# Side-chain swaps in a minibinder against translation initiation factor 1A 2

A methionine on a surface loop offered its flexible, nonpolar side chain to an 88-residue minibinder. It belonged to the target, the S1-like domain of translation initiation factor 1A 2 from Methanosarcina mazei. All structures and binding changes described here were predicted by computer, and none was measured.

Target: TRVRTPRKENHEVLATVGSLLGSKRVNLQCMDGVVRMGRIPGSKNKKMWIREGDIVIATPWEIQDSKADVIWKYT

Starting binder: NPKGMSFDEQRKEVQRIVDYVENQNLSMGGIIEEIIALLPFLDSALERKSLYSMAMNAKSKKKLNLIFDITVEFALEQIDADERKAAQ

The two are predicted to dock like this:
């Protein structure tokens, strides 16, 4: 069965969720070796129950690479 | 060493590993062994290290099967990229 993988053309990165920071923010250990603050978009917050240890796909912010948006959670 | 094989042989080896995992009821350790067997297909040391760490930290067969499926896709994408590069 095929699973979604990060799309490099969309600047997506695989990550593991670390600390939950509250206010729709999580710590992300990204596969490119960068630790980022991940933001869970408001509309996804109801549908995306993020816990420590979850595997996610995130998109780093273009200008502020230390931050990323969480766009997908593996179940 | 999978890089000594042709691209089609590499794909067949990845598929053999997939079939083995799908057709066997492997222990968590067994699944980890097969994830490790896929890592030499990846050129990126960071990707190999990260996937290894994810596998070693996984607490369930469900998580390991997910990591395995992700690793398979990374391996297949690497083979495809190598083939495109060789064609240039």
């Amino acid at each position: 069965t095929r699973v979604r993988t990060p799309r490099k053309e969309n600047h997506e990165v695989l990550a593991t969720v670390g600390s939950l920071l509250g206010s729709k923010r999580v710590n992300l250990q990204c596969m490119d070796g960068v630790v980022r603050m991940g933001r869970i978009p408001g509309s996804k917050n109801k549908k995306m129950w993020i816990r420590e240890g979850d595997i996610v796909i995130a998109t780093p912010w273009e200008i502020q690479d230390s931050k990323a948006d969480v766009i997908w959670k593996y179940t | 060493n999978p890089k000594g094989m042709s691209f089609d042989e590499q794909r067949k080896e990845v598929q053999r590993i997939v079939d083995y995992v799908e057709n066997q009821n492997l222990s968590m350790g067994g699944i980890i062994e097969e994830i490790i067997a896929l890592l030499p297909f990846l050129d990126s040391a960071l990707e190999r290290k990260s996937l290894y760490s994810m596998a070693m930290n996984a607490k369930s067969k469900k998580k390991l099967n997910l990591i395995f499926d992700i690793t398979v896709e990374f391996a297949l994408e690497q083979i495809d990229a190598d083939e495109r590069k060789a064609a240039q």

Binder helix 3 covered that methionine, Met31, and reached target strand residues Leu14 and Ile55. Helix 4 shared this patch and ran along the target's N-terminal loop. Each step was compared with the parent, the best design up to that point.

## Step 1: Gln24Glu + Glu47Asn + Ile70Leu

These swaps left predicted affinity about level and were not kept. Binder position 24 stayed off the interface, Asn47 still touched target Met31, and Leu70 met target Val3, Leu14 and Tyr74 as isoleucine had. Binder Glu22 and Asp69 gained salt bridges to target Arg2, without net benefit.

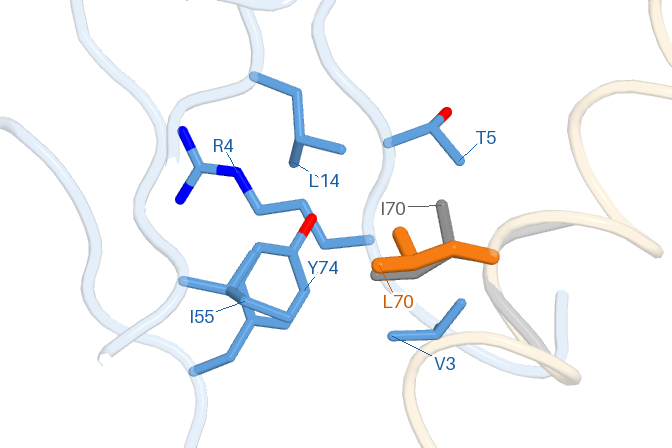
Ile70Leu, old side chain gray and new orange, with target residues including Val3, Leu14 and Tyr74 in blue. Throughout, dashed lines are the polar contacts of just the one model drawn; the discussion ignores those that don't recur across predictions.

## Step 2: Gly29Ala

Computed binding held steady with Gly29Ala. Neither residue at this helix 2 position made lasting contact with the target.

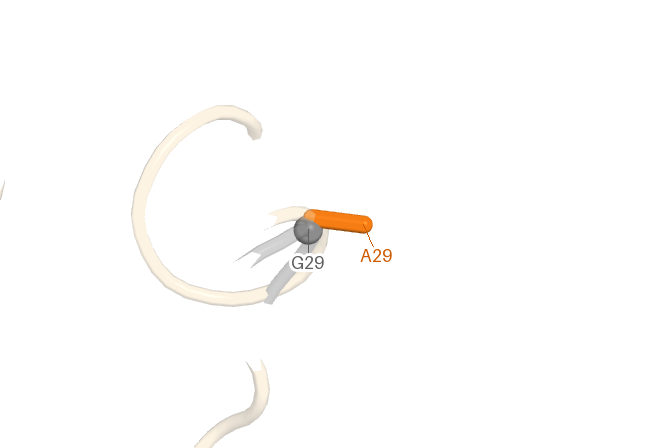
Gly29Ala, with no target residue near enough to draw.

## Step 3: Ile67Leu

Ile67Leu made little difference to predicted affinity. Both isomers rested against target Ile55 from helix 4, although binder Met54 lost its own contact with that residue.

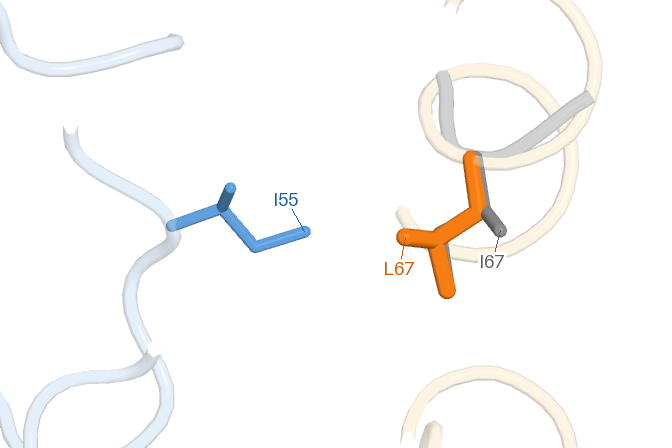
Ile67Leu beside target Ile55.

## Step 4: Leu51Arg

With Leu51Arg, computed binding went down sharply. Leucine on helix 3 had lain against target Met31, whereas arginine only grazed target Leu14. Binder Glu47 and Phe74 also lost Met31, suggesting that a charge disrupted this nonpolar patch.

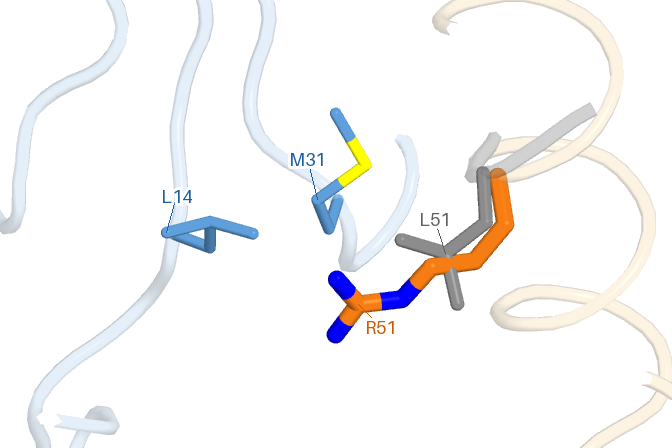
Leu51Arg with target Leu14 and Met31.

## Step 5: Ser50Trp + Met54Ala + Ile70Tyr

Predicted affinity decreased with this combination. Trp50 spread beyond target Met31 to Leu14, Ala15 and Thr16, and Tyr70 hydrogen-bonded to the backbone of target Arg4 but left target Tyr74. Ala54 gave up methionine's packing against target Leu14 and Ile55. The lost packing may have outweighed the additions, but no single swap could be blamed.

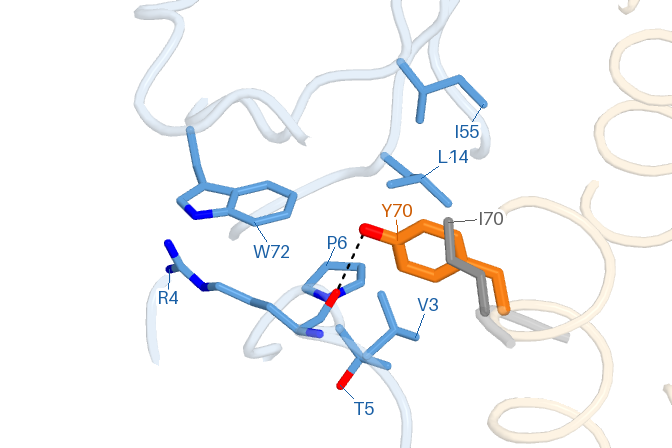
Ile70Tyr among target residues including Val3, Arg4, Thr5 and Leu14.

## Step 6: Phe74Met

Phe74Met scarcely moved computed binding. The helix 4 ring had touched target Thr5, Pro6 and Met31; methionine kept only Met31, which apparently sufficed. The parent retained phenylalanine.

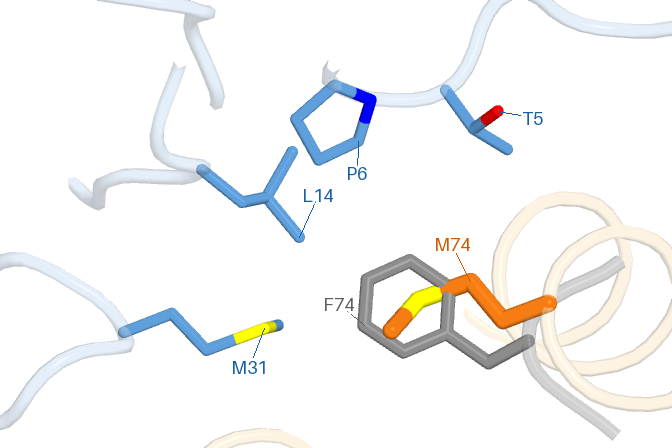
Phe74Met near target Thr5, Pro6, Leu14 and Met31.

## Step 7: Ile70Ser

Ile70Ser brought a large decrease in predicted affinity. Isoleucine had sat among target Val3, Leu14 and Tyr74, a hydrophobic space that small, polar serine probably could not fill. The variant could not be placed reliably on the target, so its contacts were unknown.

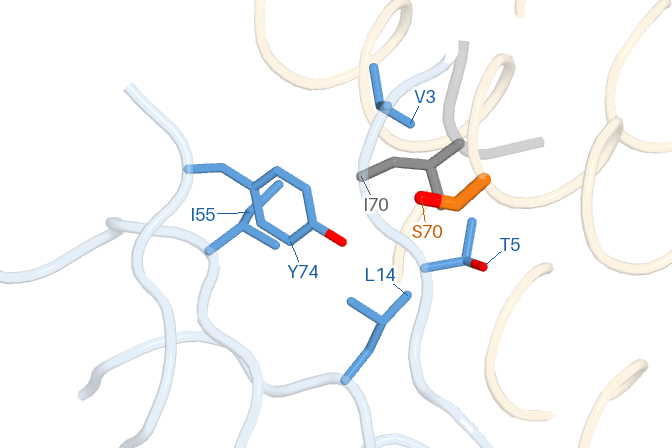
Ile70Ser with nearby target residues including Val3, Leu14 and Tyr74.

## Step 8: Glu22Asp

Computed binding went up greatly with Glu22Asp, and this variant became the parent. Glutamate on helix 1 had lacked a steady partner, whereas aspartate, one methylene shorter, formed a salt bridge with target Arg2. Binder Asp69 joined it there, while Met54 reached target Thr16 and Glu73 reached target Thr1. The shorter acid may have held the arginine in a better position, since similar bridges with Glu22 had brought no gain in step 1.

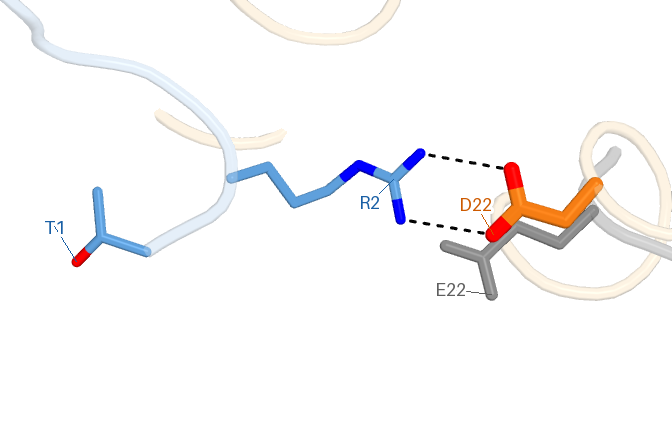
Glu22Asp beside target Thr1 and Arg2.

## Step 9: Ile70Leu

On its own, Ile70Leu increased predicted affinity slightly and was carried forward. In this parent, isoleucine touched target Leu14 and Tyr74; leucine also reached Val3, and binder Phe74 gained target Leu14. The different branching seemed to fit a little better here, though no benefit had shown in step 1, with another parent and other swaps.

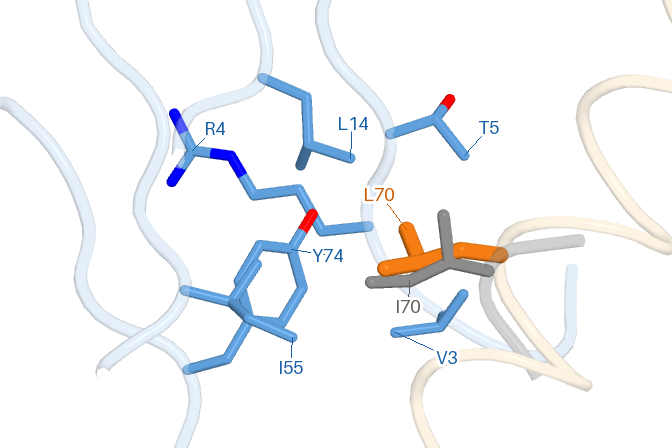
Ile70Leu facing target residues including Val3, Leu14 and Tyr74.

## Step 10: Lys63Ala + Asp69Thr + Glu77Thr

These helix 4 swaps sent computed binding far down. Ala63 lost lysine's hydrogen bond to the backbone of target Gly53 and its packing against Ile55. Thr69 kept target Val3 but lost the Arg2 salt bridge, and Thr77 lacked glutamate's hydrogen bond to target Thr5. Removing these polar links together probably caused the drop, though their shares could not be separated.

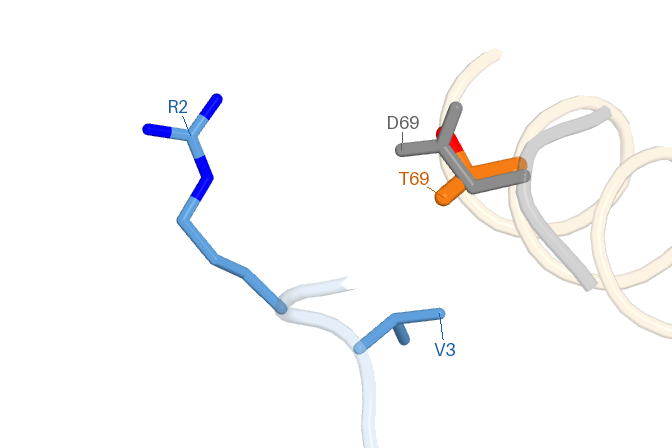
Asp69Thr with target Arg2 and Val3.

## Step 11: Leu46Asn

Predicted affinity was essentially unchanged by Leu46Asn, and the parent stood. Leucine on helix 3 had only brushed target Met31 and Asp32. Asparagine settled against Asp32 and Gly33 and hydrogen-bonded to the Asp32 backbone, perhaps merely replacing a bond to water.

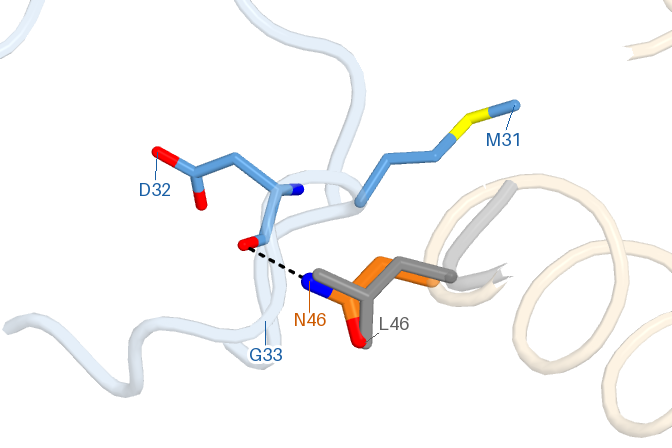
Leu46Asn beside target Met31, Asp32 and Gly33.

## Step 12: Val18Ile + Leu46Asn + Leu51Phe

Together these swaps nudged computed binding up, and all entered the parent. Ile18 on helix 1 skimmed target Arg2 as valine had, and Asn46 repeated its backbone bond. Phe51 kept target Met31 and added Leu14, while binder Met54 shifted from Leu14 to Met31. An aromatic ring plausibly suited this nonpolar patch, but it was never tested alone.

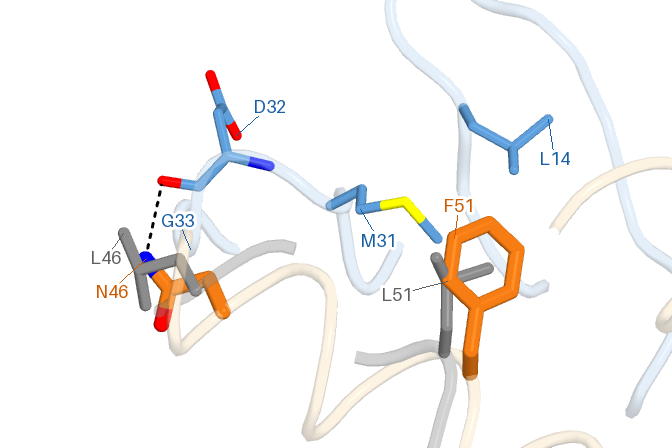
Leu46Asn + Leu51Phe with target Leu14, Met31, Asp32 and Gly33.

## Step 13: Asp22Glu + Glu34Met + Ala81Glu

This set produced no clear change in predicted affinity and was dropped. Glu22 maintained the salt bridge to target Arg2, position 34 stayed off the interface, and Glu81 gained a bridge to target Lys8. Given step 8, either glutamate served better in this parent or the other swaps offset its cost.

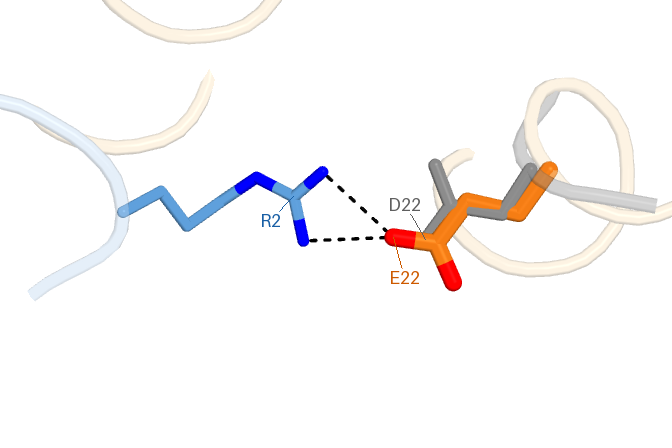
Asp22Glu beside target Arg2.

## Step 14: Met54Ile

After Met54Ile, computed binding stayed about the same. Isoleucine retained target Thr16 and Ile55 but missed Met31, so a shorter hydrophobic residue appeared adequate. Methionine remained in the parent.

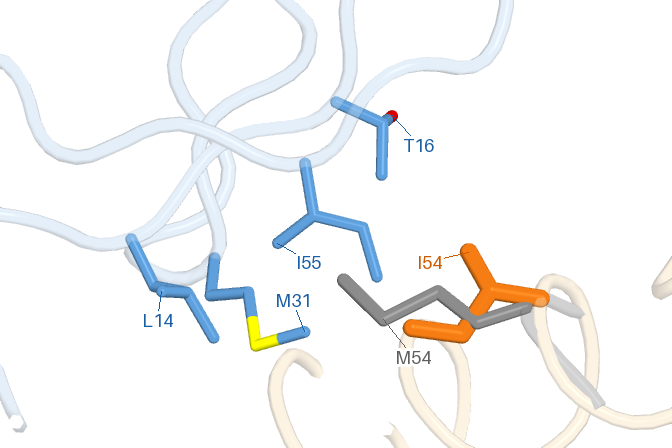
Met54Ile among target Leu14, Thr16, Met31 and Ile55.

## Step 15: Asn46Leu

The reversal Asn46Leu left predicted affinity roughly flat and was not adopted. Leucine touched target Gly33 but could not make the side-chain hydrogen bond to the Asp32 backbone. As in step 11, that bond seemed to add little.

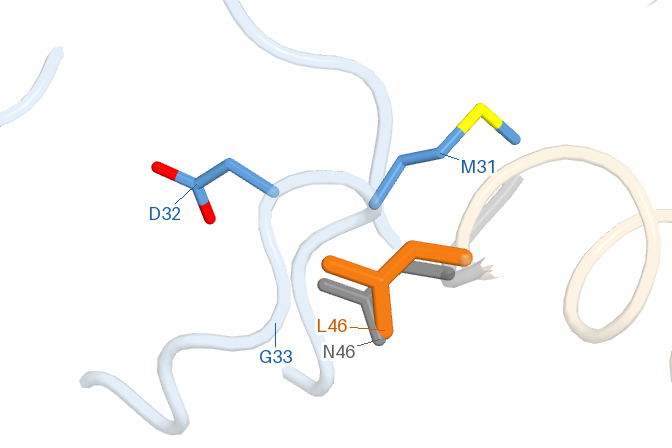
Asn46Leu near target Met31, Asp32 and Gly33.

## Step 16: Glu47Trp

Computed binding went down slightly with Glu47Trp. Both residues leaned on target Met31, but binder Phe74 now lost Met31, and Asn46 lost its packing against target Asp32 and Gly33. The bulky ring may have displaced its neighbours.

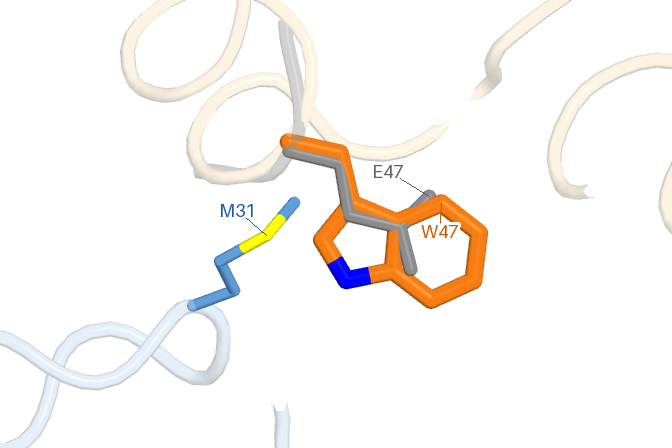
Glu47Trp beside target Met31.

## Step 17: Asp22Gln

Asp22Gln decreased predicted affinity. Neutral glutamine lost the salt bridge to target Arg2, and binder Asp69 lost its bridge too. This suggested that a negative charge at position 22 helped hold the arginine where both acids could reach it.

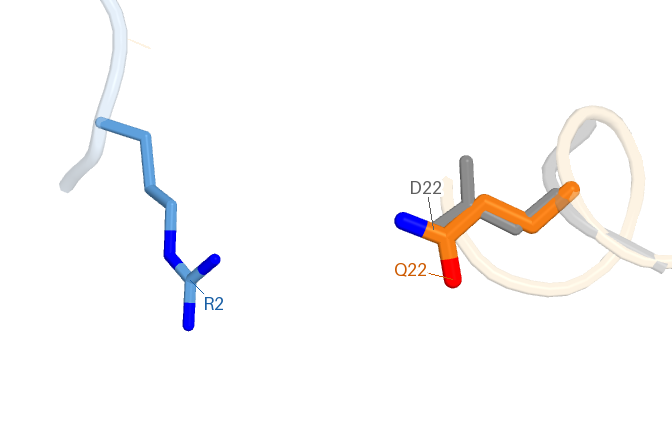
Asp22Gln with target Arg2.

## Step 18: Gly4Asp

Gly4Asp had no appreciable effect on computed binding. This binder loop position had no stable target contact before or after.

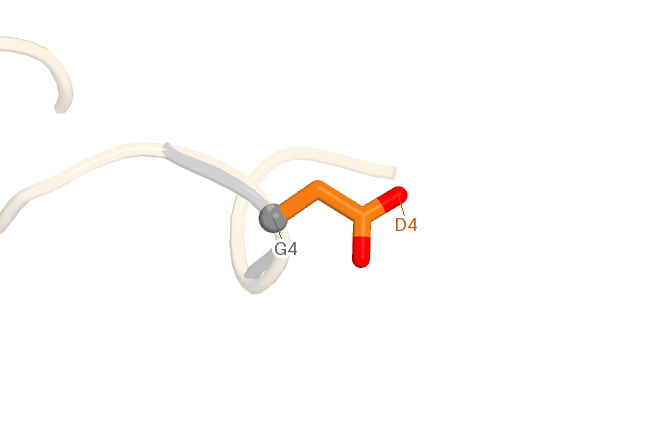
Gly4Asp, with no target residue within drawing range.

## Step 19: Lys63Phe + Glu73Ile + Glu77Tyr

Predicted affinity decreased steeply with these swaps. In the parent, Lys63 and Glu73 had hydrogen-bonded to the target backbone at Gly53 and Arg2 respectively, while Glu77 had no steady partner. Phenylalanine and isoleucine side chains could not supply those bonds, a possible cause, but the modelled complex was too uncertain to interpret.

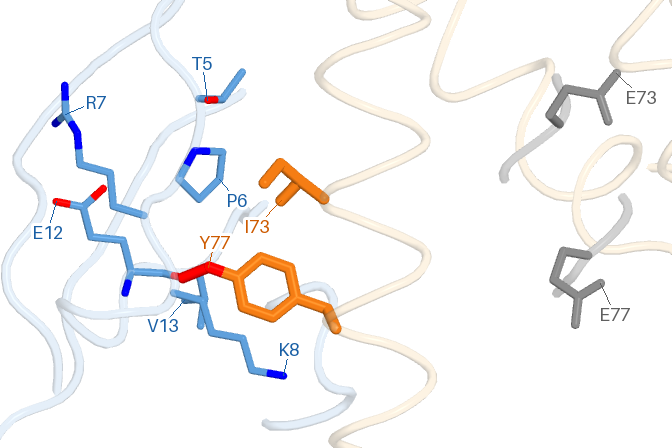
Glu73Ile + Glu77Tyr, with the old binder laid onto the new pose, near target residues including Thr5, Pro6, Arg7 and Lys8.

## Val18Ile + Glu22Asp + Leu46Asn + Leu51Phe + Ile70Leu

The parent from step 12 was the best design overall, with predicted affinity far above the start and a confidently modelled interface.

Final binder: NPKGMSFDEQRKEVQRIIDYVDNQNLSMGGIIEEIIALLPFLDSANERKSFYSMAMNAKSKKKLNLIFDLTVEFALEQIDADERKAAQ

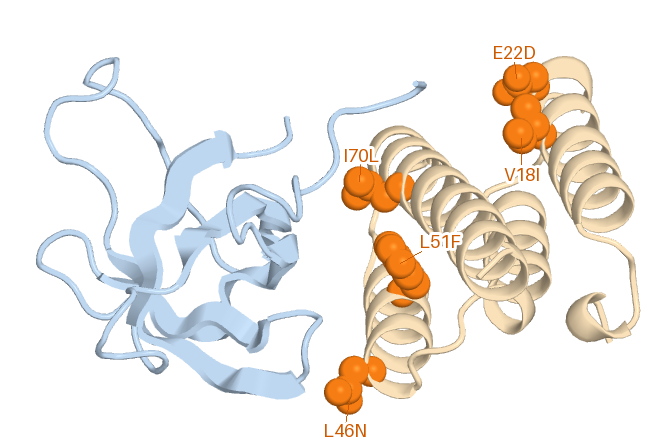
The final complex, target pale blue and binder pale orange, with side chains that differ from the start as orange spheres.

## What this target wants from a binder

The predictions favored acids at binder positions 22 and 69 around target Arg2, with aspartate the best-supported choice at 22. They also favored nonpolar side chains at binder positions 51, 54, 67, 70 and 74, covering target Val3, Leu14, Met31, Ile55 and Tyr74. Leucine had a slight edge at 70, leucine or phenylalanine suited 51, and similar hydrophobic residues were tolerated at the others. Binder Lys63 and Glu73, which bonded to the target backbone, looked worth keeping, although they were only changed in combinations.

Positions 4, 29 and 46 were indifferent to the swaps tried. The predictions argued against arginine at 51, serine at 70, tryptophan at 47, losing the charge at 22, and stripping several charged side chains from helix 4 at once.